Substitutions in a nanobody against a GIY-YIG domain-containing protein

The target was a GIY-YIG domain-containing protein from Alphaproteobacteria: MADKPTSAGHVSPPRGLKPHHPTPNYVYLIATCDAGQTRSYVGWTTDLEKRLAAHNAGTGAKSTRGRQWRLIHSEVFKTRGEAMAREYALKKDRSARRALMHAAGLDGGSV

The starting nanobody, numbered sequentially rather than by an antibody scheme: QVQLVESGGGLVQAGDSLRLSCAASGRTDNLFAAGWFRQALGKEREFVAVIQFTGDRTYYTDSVKGRFTISRDNAKNTVYLQMNSLKPEDTAVYYCARGLAVYYGGIPAEAFYDYWGQGTQVTVSS

Folding the sequences together gives this model.
Amino acid sequence: MADKPTSAGHVSPPRGLKPHHPTPNYVYLIATCDAGQTRSYVGWTTDLEKRLAAHNAGTGAKSTRGRQWRLIHSEVFKTRGEAMAREYALKKDRSARRALMHAAGLDGGSV
Amino acid sequence: QVQLVESGGGLVQAGDSLRLSCAASGRTDNLFAAGWFRQALGKEREFVAVIQFTGDRTYYTDSVKGRFTISRDNAKNTVYLQMNSLKPEDTAVYYCARGLAVYYGGIPAEAFYDYWGQGTQVTVSS
């Protein structure tokens, strides 16, 4: 194996013959961006763009069906266990979620 | 689709200051972290600083704490690195990077940044 050369404004770090690239584990907060009442959802995934697309297509989760969603916050972890623990903590921490929503201009702040 | 362009590098003397800029173009509304990395000749690229756009929290490598400040101007879609009290050991190519997510609980690994600039040279003479 060889390092991939980079062009077009993207510079990859040098890589040896060890393709140990960690799979990202994302914990994310999405909020509604349609005209309805503002709602939020916390989840985890290894593919953030695919997961957001699933929510917007109505195949992500029962509670997210029928609405349009945008990403307002995400965190990345090296392990699934860390991400699942963080997802659980964020789901239970209404104060932290409210602060994140407010920083995005939603739910606790002015429009 | 996202392009990052660094500027502001150059040759300075020890004790001087420089401000690096990283202008972004393209879609960046889903990118919640911006960072600076540096690579000295013959060495591995190392983390310097990160700003989390939600809440503007910042983290620094120990060797630059108190001397370097990362910041952003959202209207210009630009991230800055103010470098004060420069030392010869700060000599490196400085790269800016943007990522989808912040690294919770620490200094982010390079693998978690999705977009990178071409780099700008900073040389600090004694």
């Amino acid at each position: 194996m060889a390092d991939k050369p980079t062009s077009a404004g993207h510079v990859s770090p040098p890589r040896g013959l060890k393709p140990h690239h960690p799979t990202p584990n994302y914990v994310y907060l999405i909020a509604t961006c349609d005209a309805g009442q503002t709602r939020s959802y916390v989840g985890w995934t290894t593919d953030l763009e695919k997961r957001l697309a699933a929510h917007n297509a109505g195949t992500g989760a029962k509670s997210t069906r029928g609405r349009q969603w945008r990403l307002i916050h995400s965190e990345v972890f090296k392990t699934r266990g860390e991400a699942m623990a963080r997802e659980y903590a964020l789901k239970k921490d209404r104060s932290a979620r409210r602060a994140l929503m407010h920083a995005a201009g939603l739910d606790g702040g002015s429009v | 689709q996202v392009q990052l362009v660094e500027s502001g590098g150059g040759l300075v003397q020890a004790g001087d200051s420089l401000r690096l800029s990283c202008a972004a173009s393209g879609r960046t509304d889903n990118l919640f972290a911006a960072g600076w990395f540096r690579q000295a000749l013959g060495k591995e690229r190392e983390f310097v600083a990160v700003i989390q756009f939600t809440g503007d929290r910042t983290y620094y490598t120990d060797s630059v704490k108190g001397r370097f400040t990362i910041s952003r101007d959202n209207a210009k879609n630009t991230v800055y690195l103010q470098m004060n009290s420069l030392k010869p050991e700060d000599t490196a190519v400085y790269y800016c990077a943007r990522g989808l997510a912040v690294y919770y609980g620490g200094i982010p690994a390079e693998a978690f940044y999705d977009y990178w600039g071409q780099g700008t040279q900073v040389t600090v003479s004694s």

Every structure and binding outcome here was computed, and nothing was measured.

The first variant combined F32N in CDR1 with A101V and F112P in CDR3. The starting design had no reliable pose, so its contacts were unknown. With these substitutions applied, predicted binding went down. The variant had no reliable pose either, leaving the loss unexplained.

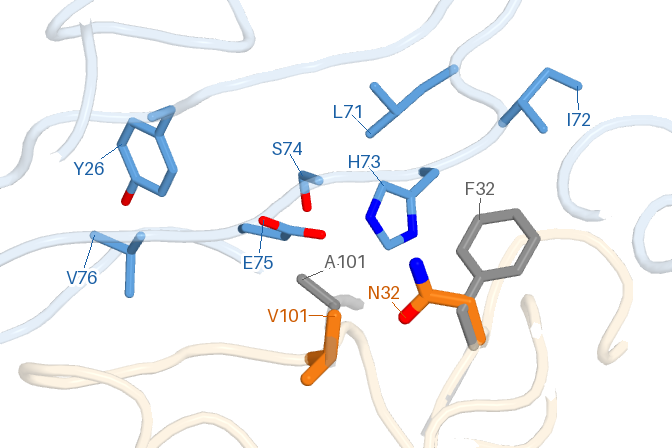
F32N and A101V near target Tyr26 and Leu71 to Val76, with old side chains gray, new ones orange and target residues blue. These views use one predicted model apiece and draw its polar contacts as dashes; the text counts only contacts that most of the models share.

G55A in CDR2 came next, with L100Y and F112L in CDR3. This binder was predicted to grip the target worse than the start, again with no dependable contacts to interpret.

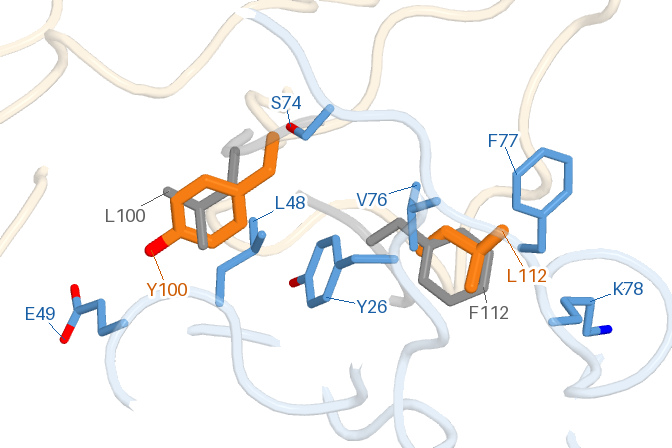
F112L and L100Y with target Leu48, Glu49, Val76 and Phe77.

F32L, Y104E and E110K removed two aromatic rings and rearranged charge in CDR3. Versus the start, this was probably the weaker binder in the prediction. No clear binding mode emerged to say why.

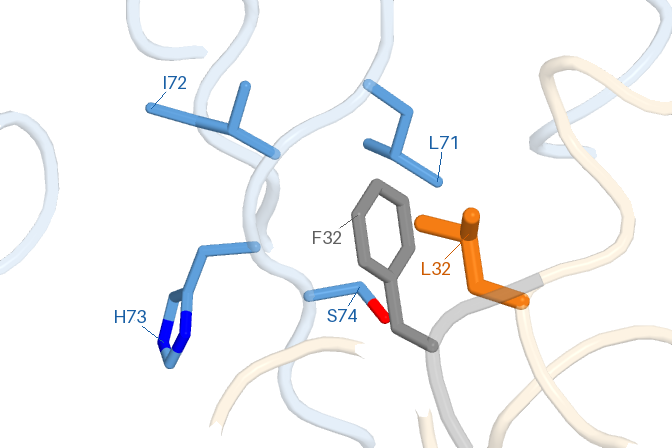
F32L beside target Leu71 to Ser74.

T54N in CDR2 was paired with A101P in CDR3. The computed verdict was an impaired binder. Proline restricts a loop's backbone, but without a credible pose neither substitution could be blamed.

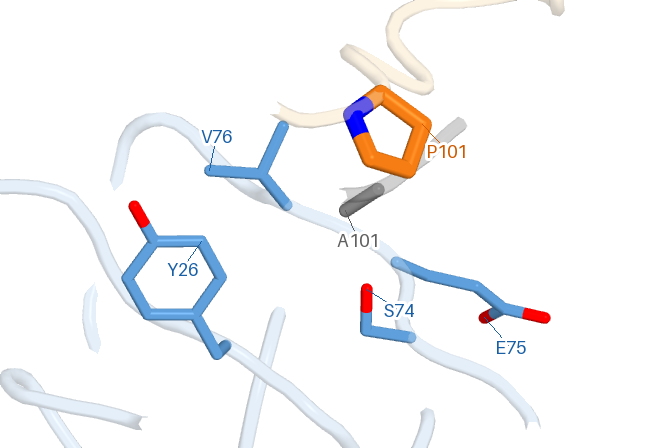
A101P with target Tyr26 and Ser74 to Val76.

Y103A, G105T and A111E all changed the starting CDR3. Once they were applied, predicted binding went up sharply, and this became the working design. A defined pose appeared: binder Glu111 rested against target Pro22, Ala103 grazed target Val76, and Thr105 made no lasting contact. Removing a bulky ring or a flexible glycine may have helped the loop settle, though the three effects could not be separated.

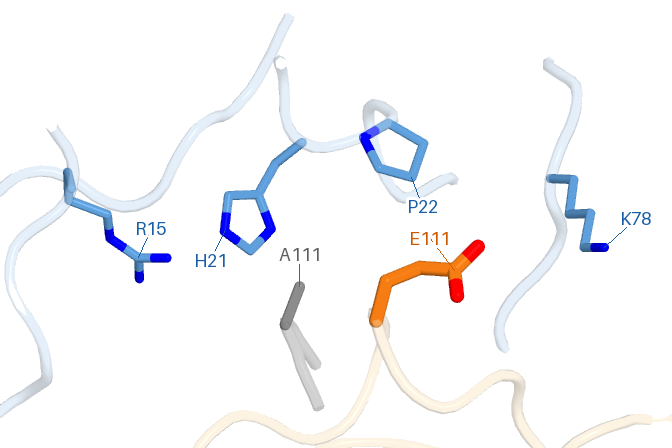
A111E among target Arg15, His21, Pro22 and Lys78.

Y104Q and A109E replaced a tyrosine lying against target Glu75, Phe77 and Arg86 and an alanine brushing target Lys78. The modelled grip was worse. In a shifted pose, Glu109 formed a salt bridge with target Lys78, while Gln104 kept target Phe77 and Arg86 but lost Glu75. The new charge pair apparently did not offset the other changes.

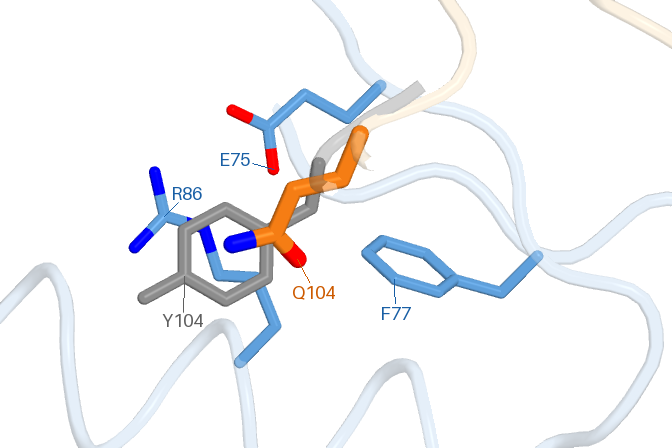
Y104Q with target Glu75, Phe77 and Arg86.

V102I, P108G and D114S followed. Binder Val102 had made backbone-to-backbone hydrogen bonds with target Ser74 and Val76 and touched Glu75. Binder Pro108 had no stable partner, and Asp114 skimmed target Tyr26. Versus the working design, this was the stronger predicted binder, and all three were kept.

Ile102 preserved the backbone pairing and also reached target His73, plausibly because its extra carbon covered more of the strand. Gly108 and Ser114 added no contacts. As the pose moved, binder Asn30 met target Leu71, Leu100 met target Glu49, and Tyr104 hydrogen-bonded to target Glu75. Tyr104 left target Arg86, and Phe112 left target Pro22.

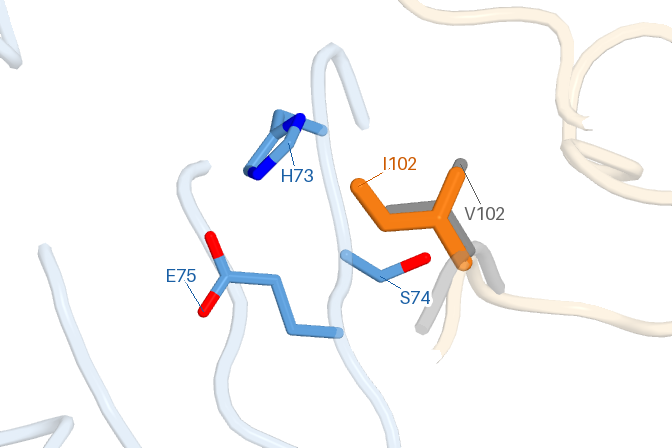
V102I against target His73, Ser74 and Glu75.

A103E, E111A and F112W altered an alanine grazing target Val76, a glutamate now against target His21, and a phenylalanine covering target Val76, Phe77 and Lys78. The predicted verdict was a badly impaired binder, with no reliable pose. Disturbing the neighboring contacts at 111 and 112 may have unseated the loop.

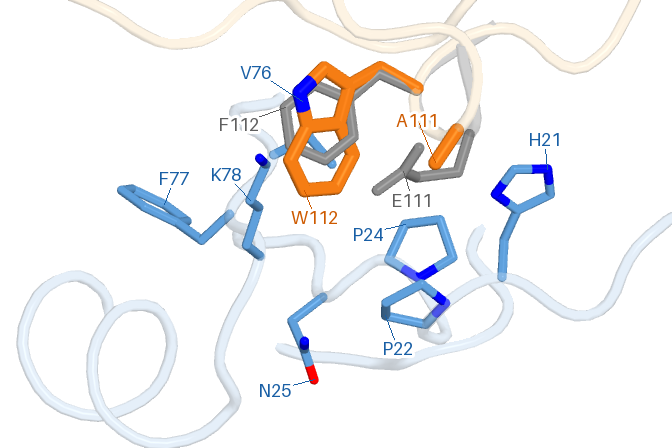
F112W and E111A laid onto the earlier pose, near target His21 and Val76 to Lys78.

F32L, L100I and Y115G came together. Phe32 had covered target Leu71, Ile72 and His73, Leu100 had touched target Tyr26, Leu48 and Glu49, and Tyr115 had hydrogen-bonded to target Glu49. With these applied, predicted binding fell. Leu32 only brushed target Ser74, Ile100 retained just target Leu48 and a backbone bond to Ser74, and Gly115 had no steady contact. The pose shifted, giving Thr105 a hydrogen bond to target Glu82 but costing binder Asn30 and Ile102 their packing. That widespread loss of contact probably outweighed the gain.

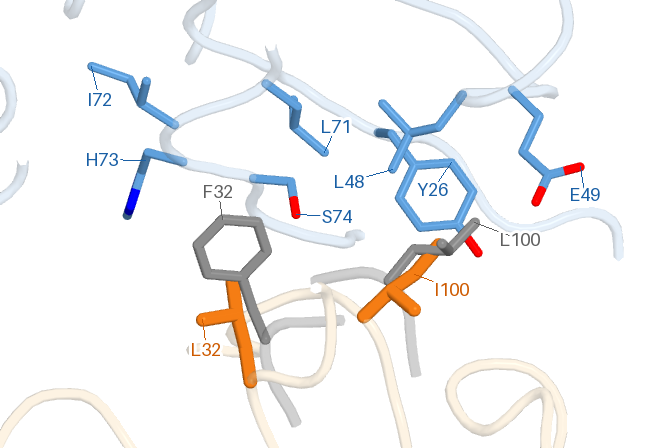
L100I and F32L with target Tyr26, Leu48, Glu49 and Leu71 to Ser74.

G99A and Y104Q changed a glycine without a stable partner and the tyrosine contacting target Glu75 and Phe77. This binder was predicted to grip better and became the working design. The contacts did not explain it: Ala99 made none that lasted, Gln104 merely grazed target Glu75 and Val76, and Leu100 lost target Tyr26 as the pose moved. Alanine may have steadied the loop. Y104Q had earlier appeared in a losing variant, so the accompanying residues evidently mattered.

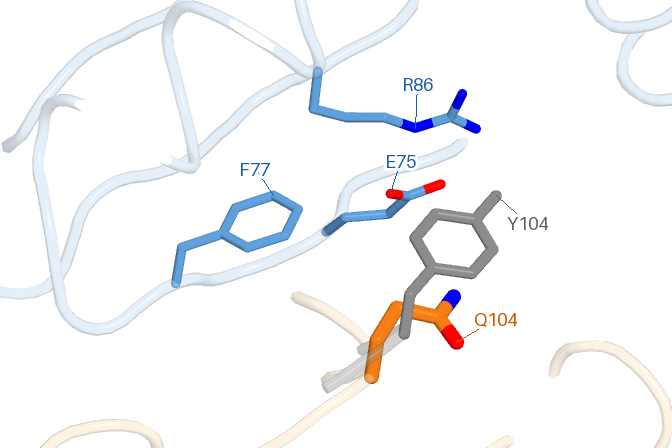
Y104Q beside target Glu75, Phe77 and Arg86.

D56G, A103S and S114N affected the periphery. Asp56 had no steady contact, Ala103 brushed target Val76, and Ser114 brushed target Tyr26. Against the working design, this was probably the weaker binder as modelled. Asn114 gained a hydrogen bond to target Tyr26 in a shifted pose, and contacts at the other two sites were unchanged, leaving no clear cause.

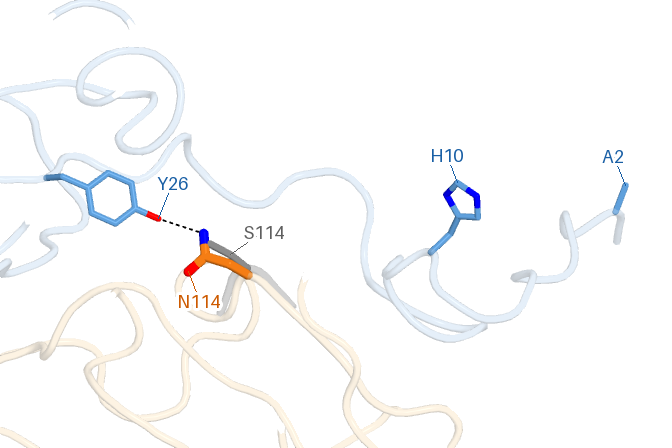
S114N with target Ala2, His10 and Tyr26.

F32Y, A109N and E111P replaced residues touching target Leu71 to His73, Lys78 (lightly) and His21, respectively. The computed verdict was a severely impaired binder. Yet Tyr32 hydrogen-bonded to the target backbone at Ile72 and His73, Asn109 did so at target Pro22, and Pro111 still met target His21. The pose shifted, and packing was lost between position 32 and target Ile72, and between Ile102 and target His73. Polar groups must shed water to bond, so the new bonds may have bought little, while proline may have strained the loop.

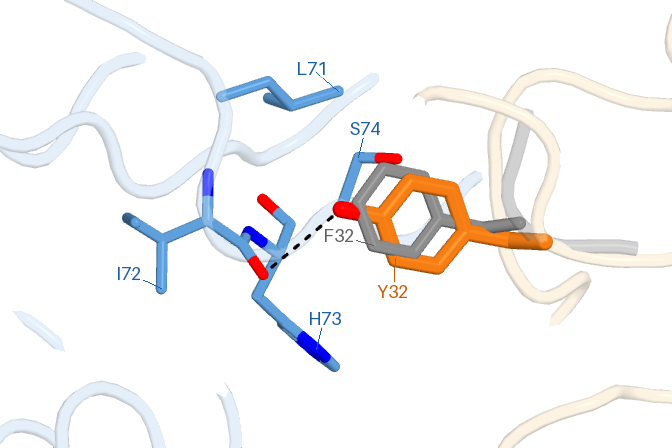
F32Y against target Leu71 to Ser74.

G106V, E111I and Y115W changed residues that grazed target Lys78, leaned on target His21 and hydrogen-bonded to target Glu49, respectively. When they were applied, expected binding dropped steeply. No dependable pose remained, perhaps because the tyrosine hydroxyl was gone or the loop needed glycine's flexibility.

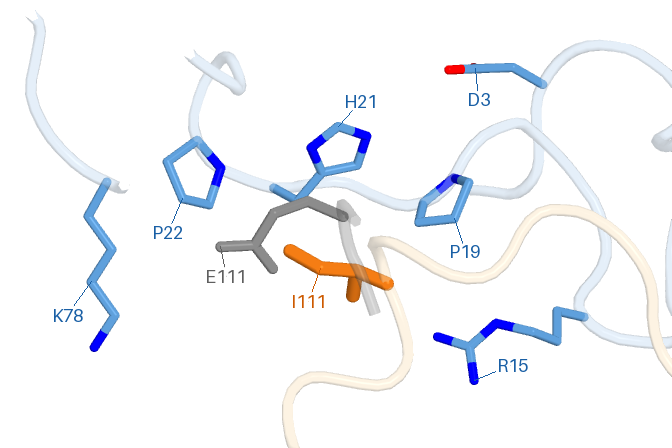
E111I near target His21, Pro22 and Lys78.

F32H, T105K and F112L replaced the phenylalanines on target Leu71 to His73 and Val76 to Lys78, plus a threonine skimming target Glu82. The predicted grip was far worse, and the pose became uncertain. Weaker hydrophobic cover at both ends of the target strand was a plausible cause.

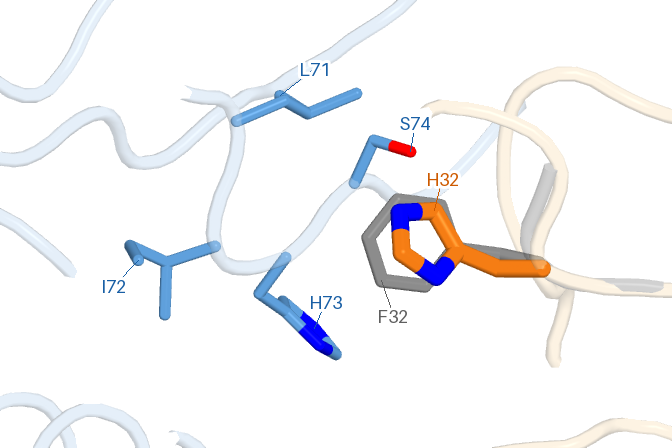
F32H laid onto the earlier pose, beside target Leu71 to Ser74.

N30L and Y113K changed an asparagine against target Leu71 and a tyrosine with no lasting target contact. Versus the working design, this was predicted to be much the weaker binder, lacking a credible pose. Tyr113 might have supported CDR3 internally, but N30L could equally have been responsible.

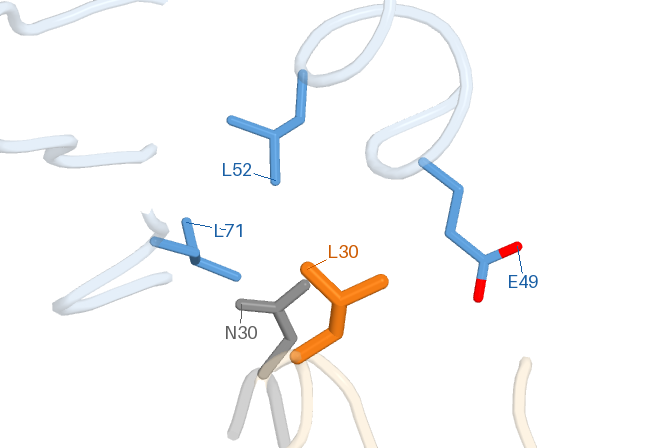
N30L with target Glu49, Leu52 and Leu71.

I102V, E111I and F112L altered the side chains on target His73 and Glu75, His21, and Val76 to Lys78, respectively. The modelled verdict was a greatly impaired binder. It had no reliable placement, possibly because the smaller residues at 102 and 112 covered too little of the strand.

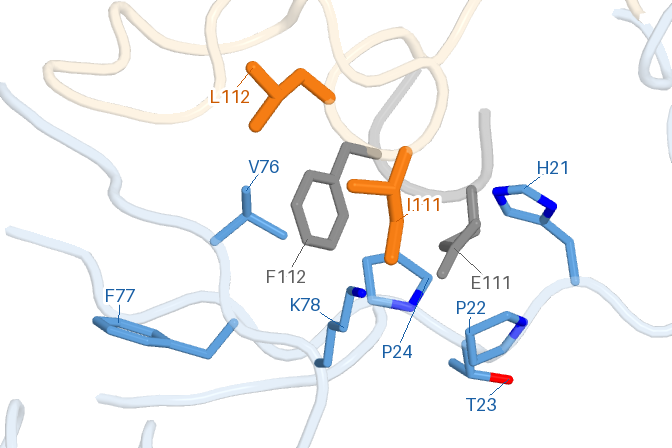
E111I and F112L near target His21 to Pro24 and Val76 to Lys78.

I102M, F112Y and Y113K revisited those two strand contacts and the tyrosine without a steady partner. With them applied, predicted binding fell a long way, and no convincing pose survived. Methionine and tyrosine preserve bulk, so shape or polarity may have mattered, although Y113K had now accompanied two large losses.

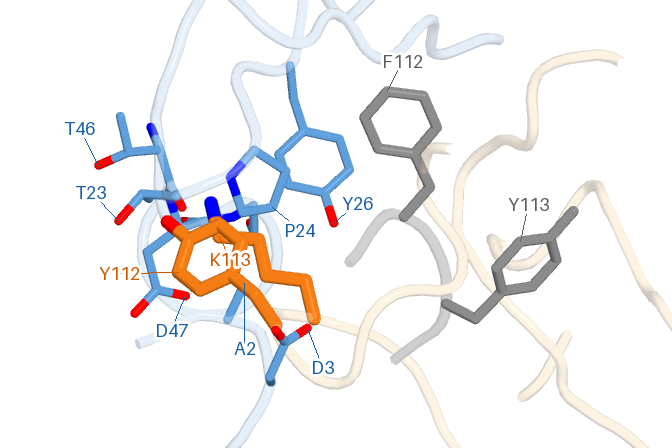
F112Y and Y113K laid onto the earlier pose, with target Pro24, Tyr26 and Thr46 to Leu48.

I102V, T105G and I107P changed the isoleucine on target His73 and Glu75, the threonine near target Glu82, and an isoleucine with no stable contact. This binder was expected to grip worse. In a shifted pose, Val102 kept its backbone bonds but lost target His73, while Gly105 and Pro107 made no steady contact. That fitted the inference that isoleucine's extra reach helped.

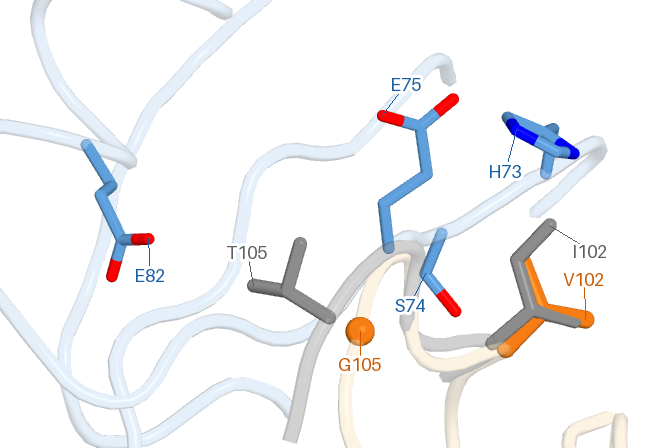
I102V and T105G with target His73 to Glu75 and Glu82.

A101L, F112S and S114G replaced an alanine nestled against target Tyr26 and Ser74 to Val76, the phenylalanine on target Val76 to Lys78, and a serine brushing target Tyr26. Compared with the working design, this was a far weaker predicted binder, with no trustworthy pose. Leucine may have crowded a tight site, while serine could hardly replace a ring's packing.

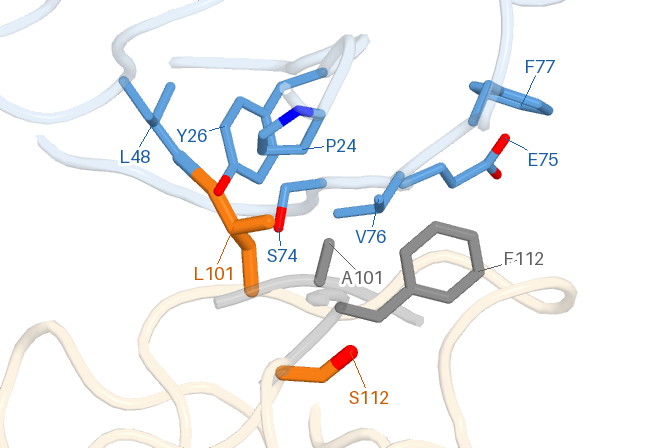
A101L and F112S with target Tyr26 and Ser74 to Phe77.

The best design overall was the working design reached with G99A and Y104Q, which also carried V102I, Y103A, G105T, P108G, A111E and D114S. It had a confidently modelled interface and was predicted to bind far better than the start.

Its sequence: QVQLVESGGGLVQAGDSLRLSCAASGRTDNLFAAGWFRQALGKEREFVAVIQFTGDRTYYTDSVKGRFTISRDNAKNTVYLQMNSLKPEDTAVYYCARALAIAQTGIGAEEFYSYWGQGTQVTVSS

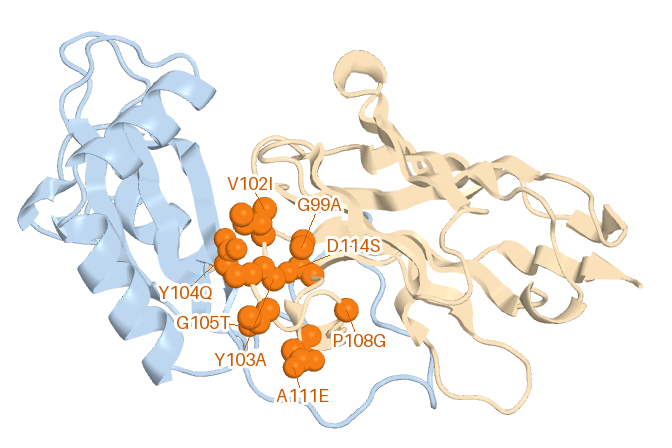
The final complex, with the target pale blue, the binder pale orange and side chains that differ from the start as orange spheres.

The predictions favor a binder that pairs its CDR3 backbone with the target strand at Ser74 and Val76 and covers that strand with nonpolar side chains. On the binder, that means a small Ala101, a branched Ile102, and Phe32 and Phe112 at either end. Around this core they favor Leu100 against the target helix at Leu48 and Glu49, Tyr115 hydrogen-bonding to target Glu49, Glu111 against target His21, Asn30 against target Leu71, and framework Tyr95 against target Pro14.

They disfavor replacing binder Phe32, Ala101, Glu111 or Phe112, or putting lysine at 113, although every substitution came in company and none was isolated. They also favor preserving packing over collecting polar contacts, since variants with a new hydrogen bond or salt bridge repeatedly fared worse.